Q: The target is a bacterial glycosyl transferase: MIPKIIHYCWFGGNPEPIEVKRCISSWKRYCPDYEIKRWDETNYNVNGCQYMADAYKEKKWAFVSDYARLDIIYKEGGIYMDTDVEMLKPFDELLKEKMFCGFESRDPVGFKKGIPIEYSVNLGLGYGAEKGHPYIKKMLDLYQSLRFYNEDGSLNMIACPRYQTLILSQYGLVPNNKTQRLNECIVYSPEYFCPQSNVTDKMLYPIDKSYSIHHFTVSWASAKDLKARDWKNRLNRFLPYWLASKIITLIFRFR

The starting minibinder is: SEEEEDIAVEAFGELAELILEMYKNGNMTAEGLKNTIRIIIEALGNTSVPDDKKAELLEIAFEVLDKAGLADEIELKEELVKKLFQ

Computed backbone of the complex, before any changes:
């Protein structure tokens, strides 16, 4: 059984914004008998692998958390939550699993003609596992071989869902956004943990089955990313969102 | 780097062709095209774009307008210059 502990990461030393506090309040509301444990530089060794140490040096807090969430759950068990996840109902039924996680939603406005749609899991949506889970061990082993710097000195900015999906595919995951059971894990469709678009903020699924909503506002969003969202929405009045997003992303390379 | 900026300008040229194609295929009105260009130029004006690249990007925007049959939009073209070089 998964322990009644919700873990979250907050690196970088900044005060928690009100939006983070509101999300944590929802965890207390729906899981009042769970421990909530914050991990930061006072209680977590950010030098525990080279990938994470280099991400921390570059102040890429989201990438630090990508490793730390695996390491913490592997060692202690429980539930991990990004700080922009709002809980909508109790997680008690999920604790009966050895591991649970969810697929990330794919907004049709981001689809591009002639390019296959890629589906992925995202452990940042909220996931839980028993202590010492073998699938998490495989993900940790992968991170021990990863480097945050590429050979040319540039940053490795490959998002963690790609690695997570790769590993689960070795255990039989078909990355099709459909709820499916692996031998040691259940993977839920996006409506359960990711009903809101990370691109348009629209609700892509009804929330009556949702355990939580990921708002995509804090864990990977900088002030630059939030400004970019406003510009993308303005262009989306006239363009498909995938094109609006590509244009605005390109513009912000001129920083 | 300057090389990265040149690659980005070339990518804008490709994206501009996609926007023009949408207009020519009837997926966008002339007013929609003009507003799209305004927003793009306004966003660029909120970055640290080097002046030589600003000139190249403006030429791309003007070429889109000209190819769309909107070459006579002199007030818009003046607005775009002001927004990009302010």
């Amino acid at each position: 059984m998964i322990p009644k502990i919700i873990h979250y990461c907050w690196f970088g030393g900044n005060p928690e914004p009100i939006e983070v506090k509101r999300c944590i309040s929802s965890w207390k509301r729906y899981c009042p008998d769970y421990e909530i444990k914050r991990w930061d530089e006072t209680n977590y060794n950010v030098n525990g692998c080279q990938y994470m140490a280099d991400a921390y040096k570059e102040k890429k807090w989201a990438f630090v958390s990508d490793y730390a969430r695996l390491d913490i759950i592997y060692k202690e068990g429980g539930i991990y939550m990004d700080t922009d996840v709002e809980m909508l109902k109790p997680f008690d039924e999920l604790l009966k699993e050895k591991m649970f996680c969810g697929f990330e939603s794919r907004d049709p406005v981001g689809f591009k003609k002639g390019i296959p749609i890629e589906y992925s899991v995202n452990l940042g949506l909220g996931y839980g596992a028993e202590k010492g889970h073998p699938y998490i061990k495989k993900m940790l082993d992968l991170y021990q071989s990863l480097r945050f710097y590429n050979e040319d000195g540039s940053l490795n900015m490959i998002a963690c869902p790609r690695y997570q999906t790769l590993i689960l595919s070795q255990y039989g995951l078909v990355p099709n956004n459909k709820t499916q059971r692996l031998n040691e894990c259940i993977v839920y469709s996006p409506e359960y943990f990711c009903p809101q678009s990370n691109v348009t903020d629209k609700m892509l699924y009804p929330i009556d089955k949702s355990y939580s909503i990921h708002h995509f506002t804090v864990s990977w969003a900088s002030a630059k990313d939030l400004k970019a969202r406003d510009w993308k929405n303005r262009l989306n009045r006239f363009l498909p969102y995938w094109l609006a997003s590509k244009i605005i992303t390109l513009i912000f390379r001129f920083r | 780097s300057e090389e990265e900026e040149d690659i980005a300008v070339e990518a804008f040229g490709e994206l501009a062709e996609l926007i023009l194609e949408m207009y020519k295929n009837g997926n966008m009105t002339a007013e929609g095209l003009k507003n799209t260009i305004r927003i793009i130029i306004e966003a660029l004006g909120n970055t640290s774009v080097p002046d030589d690249k600003k000139a190249e990007l403006l030429e791309i925007a003007f070429e889109v307008l000209d190819k769309a049959g909107l070459a006579d939009e002199i007030e818009l073209k003046e607005e775009l210059v002001k927004k990009l070089f302010q």

All structures and changes in binding here are predicted, not measured.

What does E42D do to the binder?

A: Glu42 lies against the target's Trp231 and forms a salt bridge with its Arg234. Computed binding is essentially unchanged, so the parent stays. Aspartate keeps both interactions, suggesting that a shorter acid still reaches.

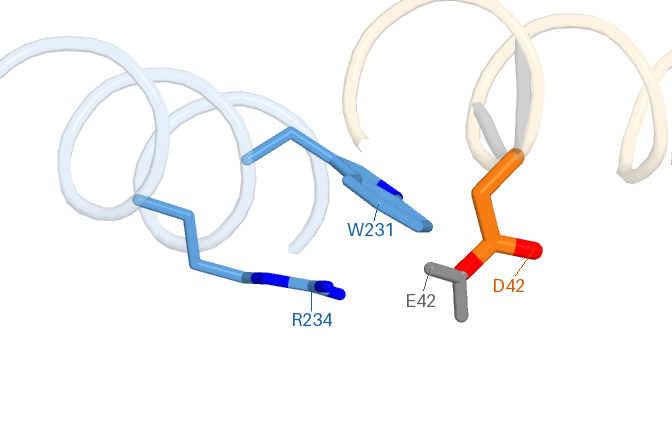
E42D beside target Trp231 and Arg234, with the old side chain gray, the new one orange and target residues blue. Here and below, any dashes link polar atoms that lie close in one sampled model; the description keeps to bonds found in a majority of the models.

Q: What about M28E?

A: Met28, in a binder loop, grazes target Phe238 and Leu239. The variant underperforms in silico and cannot be placed reliably on the target. A charge may be unwelcome beside these hydrophobic residues.

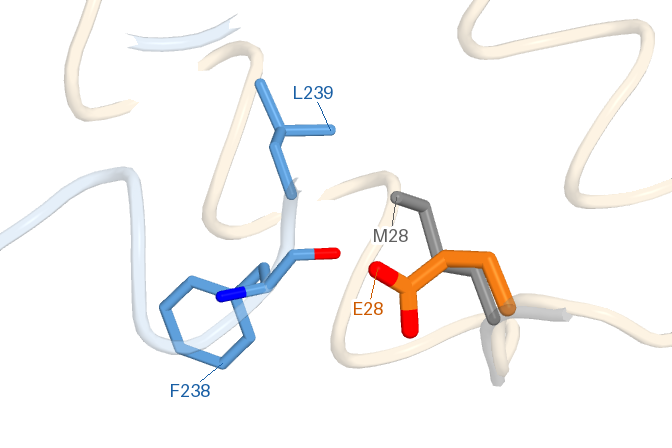
M28E overlaid on the parent's pose, near target Phe238 and Leu239.

Q: And T36L, in helix 2?

A: Thr36 rests on target Leu239. Computed binding goes down. No dependable pose emerges, so crowding by the larger leucine is only a possibility.

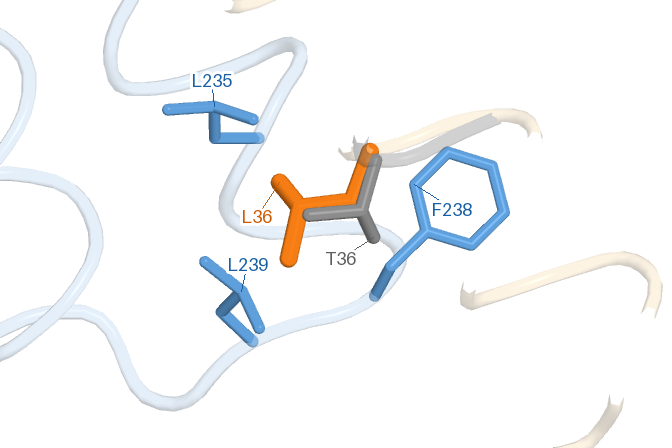
T36L overlaid on the parent's pose, near target Leu235, Phe238 and Leu239.

Q: How does A8L fare in helix 1?

A: Ala8 touches target Phe254. This variant is predicted to bind far more tightly and becomes the parent. Leucine reaches target Leu250 as well as Phe254, probably filling hydrophobic space that alanine leaves empty.

Other binder contacts shift too. Glu4 meets Phe254, and Ser48 moves its hydrogen bonding from the target's Arg255 backbone to that of Phe254. The binder's Phe12 eases off Leu250, and its Leu44 leaves Phe254.

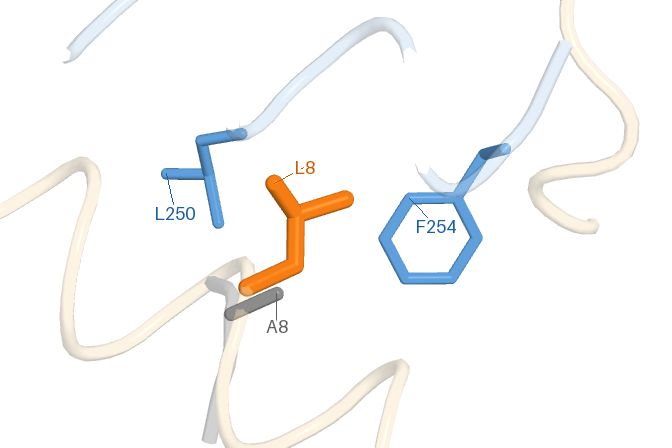
A8L with target Leu250 and Phe254.

Q: What happens with N46D?

A: Asn46, in a binder loop, makes a backbone hydrogen bond to target Arg255. The mutation is computed to be favorable and is carried forward with A8L. Aspartate lies against Arg255 and forms a salt bridge with it, so charge pairing likely explains the gain.

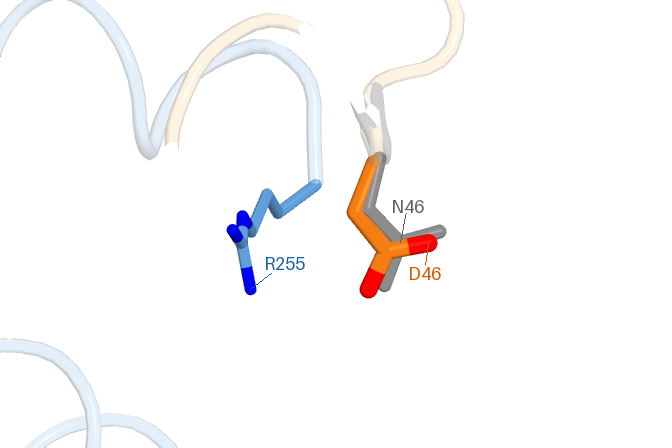
N46D with target Arg255.

Q: And A43E, in helix 2?

A: Ala43 nestles against target Trp231 and Ile251, with a backbone hydrogen bond to Arg255. Computed binding goes down sharply. The variant's pose is uncertain, but a long, charged side chain plausibly fits poorly in this snug, nonpolar spot.

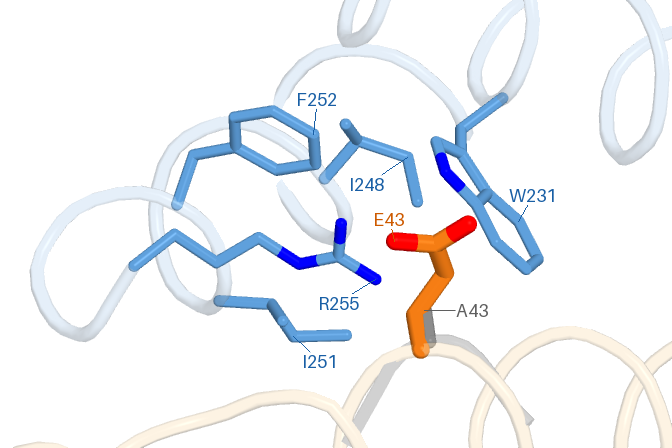
A43E overlaid on the parent's pose, near target Trp231, Ile251 and Arg255.

Q: What does T47Y do?

A: Thr47, in the loop, contacts target Phe254. The variant underperforms by a wide margin in silico. Tyrosine lies on target Ile251 and Phe252 instead. Binder Leu8 and Phe12 gain contacts, but Glu4 loses target Phe254, and Ala43 loses both target Ile251 and the hydrogen bond to Arg255. The bulky ring seems to disturb a better arrangement.

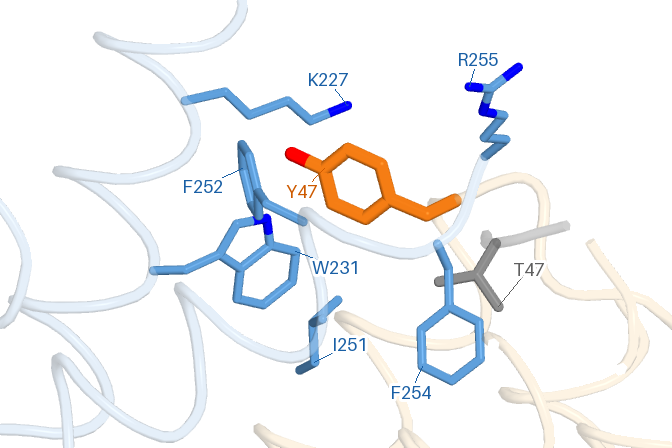
T47Y with target Ile251, Phe252, Phe254 and Arg255.

Q: How about M22V, in helix 1?

A: Met22 sits against target Leu239 and Pro240. The mutation is computed to be about neutral and is not kept. Valine only brushes target Phe238, Pro240 and Leu243. New packing may compensate: binder Leu18 meets target Leu243, and binder Ile19 meets target Leu239 and Ile247.

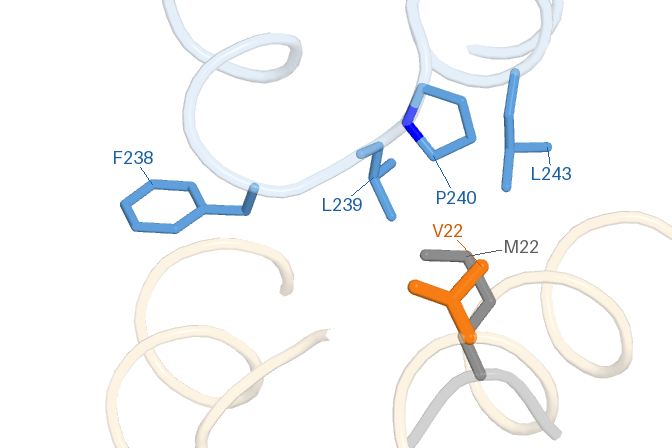
M22V with target Phe238, Leu239, Pro240 and Leu243.

Q: And E4A?

A: Glu4, early in helix 1, leans on target Phe254. The variant is predicted to bind much more weakly. Alanine still touches Phe254, so the contacts do not explain the drop.

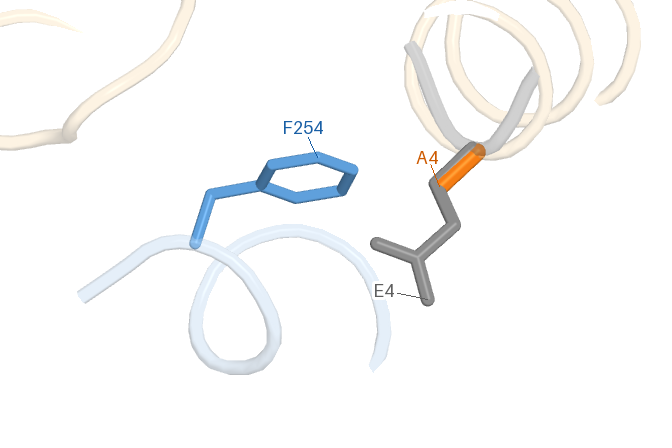
E4A with target Phe254.

Q: What comes of L8I?

A: Leu8 spans target Leu250 and Phe254. The swap is computed to be unfavorable. Isoleucine keeps both partners and adds target Arg253, so the cause may be shape: branching next to the backbone could suit this helical site less well.

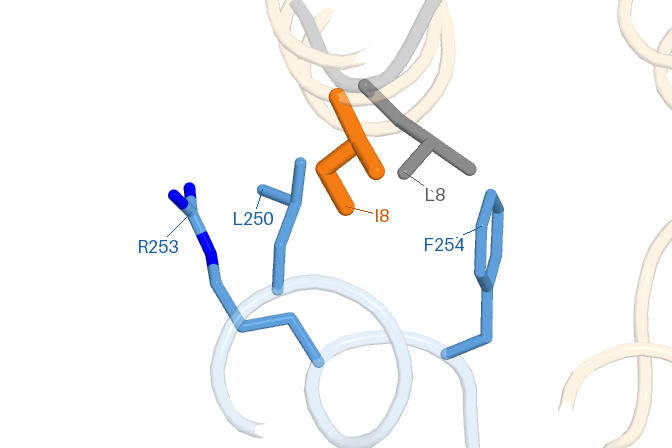
L8I with target Leu250, Arg253 and Phe254.

Q: What about F12M, one helical turn along?

A: In the parent, Phe12 only skims target Leu250. Computed binding goes up, and this variant becomes the parent. Methionine settles against target Ile247 and Leu250, perhaps because a flexible chain follows this surface better than a rigid ring.

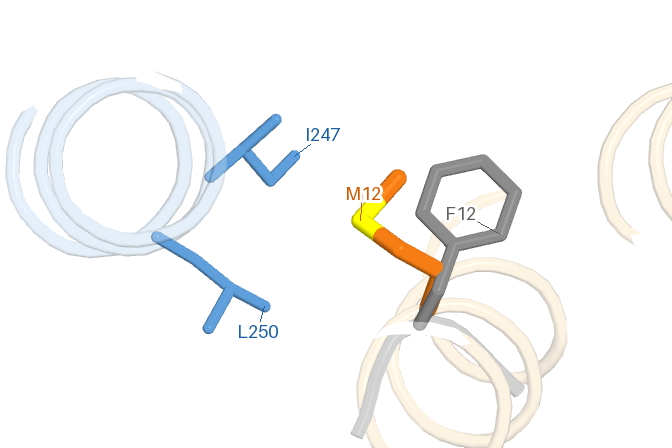
F12M with target Ile247 and Leu250.

Q: How does T36L behave in this parent?

A: Thr36 still rests on target Leu239. Here the mutation is computed to be strongly unfavorable. Leucine touches target Phe238 and Leu239, but binder Met12 loses target Ile247 and binder Met22 loses target Pro240. Extra bulk may nudge helix 1 away, which would also fit the earlier T36L result.

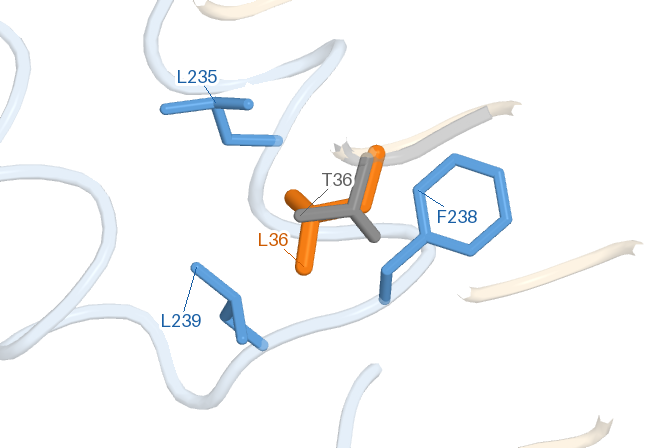
T36L with target Leu235, Phe238 and Leu239.

Q: And I39F?

A: Ile39, in helix 2, fits among target Trp231, Arg234, Leu235 and Phe238. The variant underperforms in silico. Phenylalanine keeps the others but loses Trp231, suggesting that a flat ring matches this hollow less well.

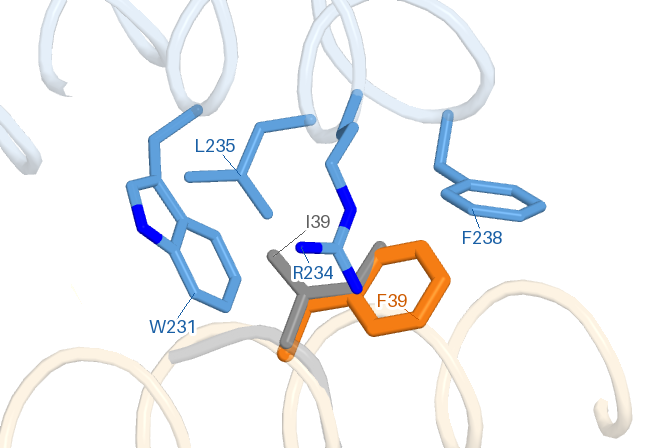
I39F with target Trp231, Arg234, Leu235 and Phe238.

Q: What does E5N change?

A: Glu5, in helix 1, has only glancing contact with target Phe254. Predicted binding stays about level, and the parent is retained. Asparagine is just as peripheral, which may explain the indifference, although binder Met12 loses target Ile247.

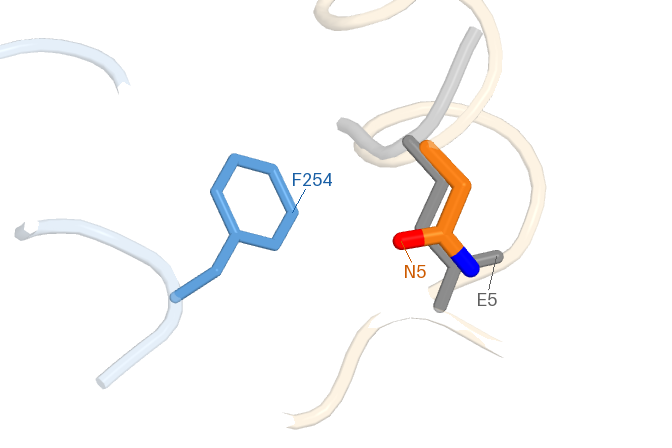
E5N with target Phe254.

Q: And E42W?

A: Glu42 still touches target Trp231 and pairs with Arg234. This variant is predicted to bind more weakly. Tryptophan keeps the Trp231 contact but gives up the salt bridge. Since aspartate is tolerated here, the negative charge is probably what matters.

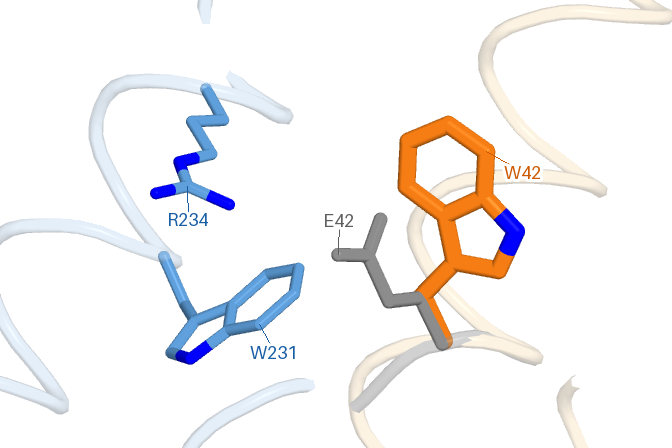
E42W with target Trp231 and Arg234.

Q: Which design ranks best overall?

A: The one carrying A8L, N46D and F12M, which far outperforms the start in silico and has a confidently modelled interface. Its sequence is: SEEEEDILVEAMGELAELILEMYKNGNMTAEGLKNTIRIIIEALGDTSVPDDKKAELLEIAFEVLDKAGLADEIELKEELVKKLFQ

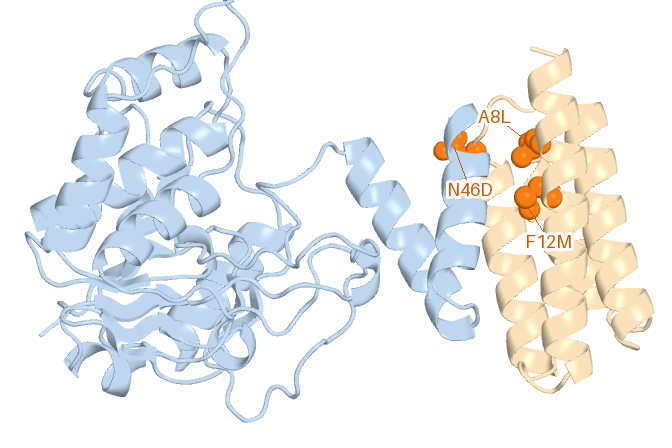
The final complex, with the target pale blue, the binder pale orange and the side chains from A8L, F12M and N46D as orange spheres.

Q: What does this target want from a binder?

A: The predictions favor closely fitted hydrophobic side chains on the target's nonpolar helices, with acids facing its arginines. In binder helix 1, that means leucine at position 8 against target Leu250 and Phe254, and methionine at 12 against target Ile247 and Leu250. Glutamate is preferred to alanine at 4, for unclear reasons.

In helix 2, they favor a compact Thr36 by target Leu239, Ile39 among target Trp231, Leu235 and Phe238, and a small Ala43 against target Trp231 and Ile251. Acids at binder positions 42 and 46 pair with target Arg234 and Arg255, respectively. Positions 5 and 22 tolerate the mutations tried.

The predictions argue against glutamate at binder positions 28 and 43, losing the charge at 42, and the bulkier residues tried at 36, 39 and 47. A side chain that reaches more of the target can still lower computed binding, especially when other contacts are lost along the way.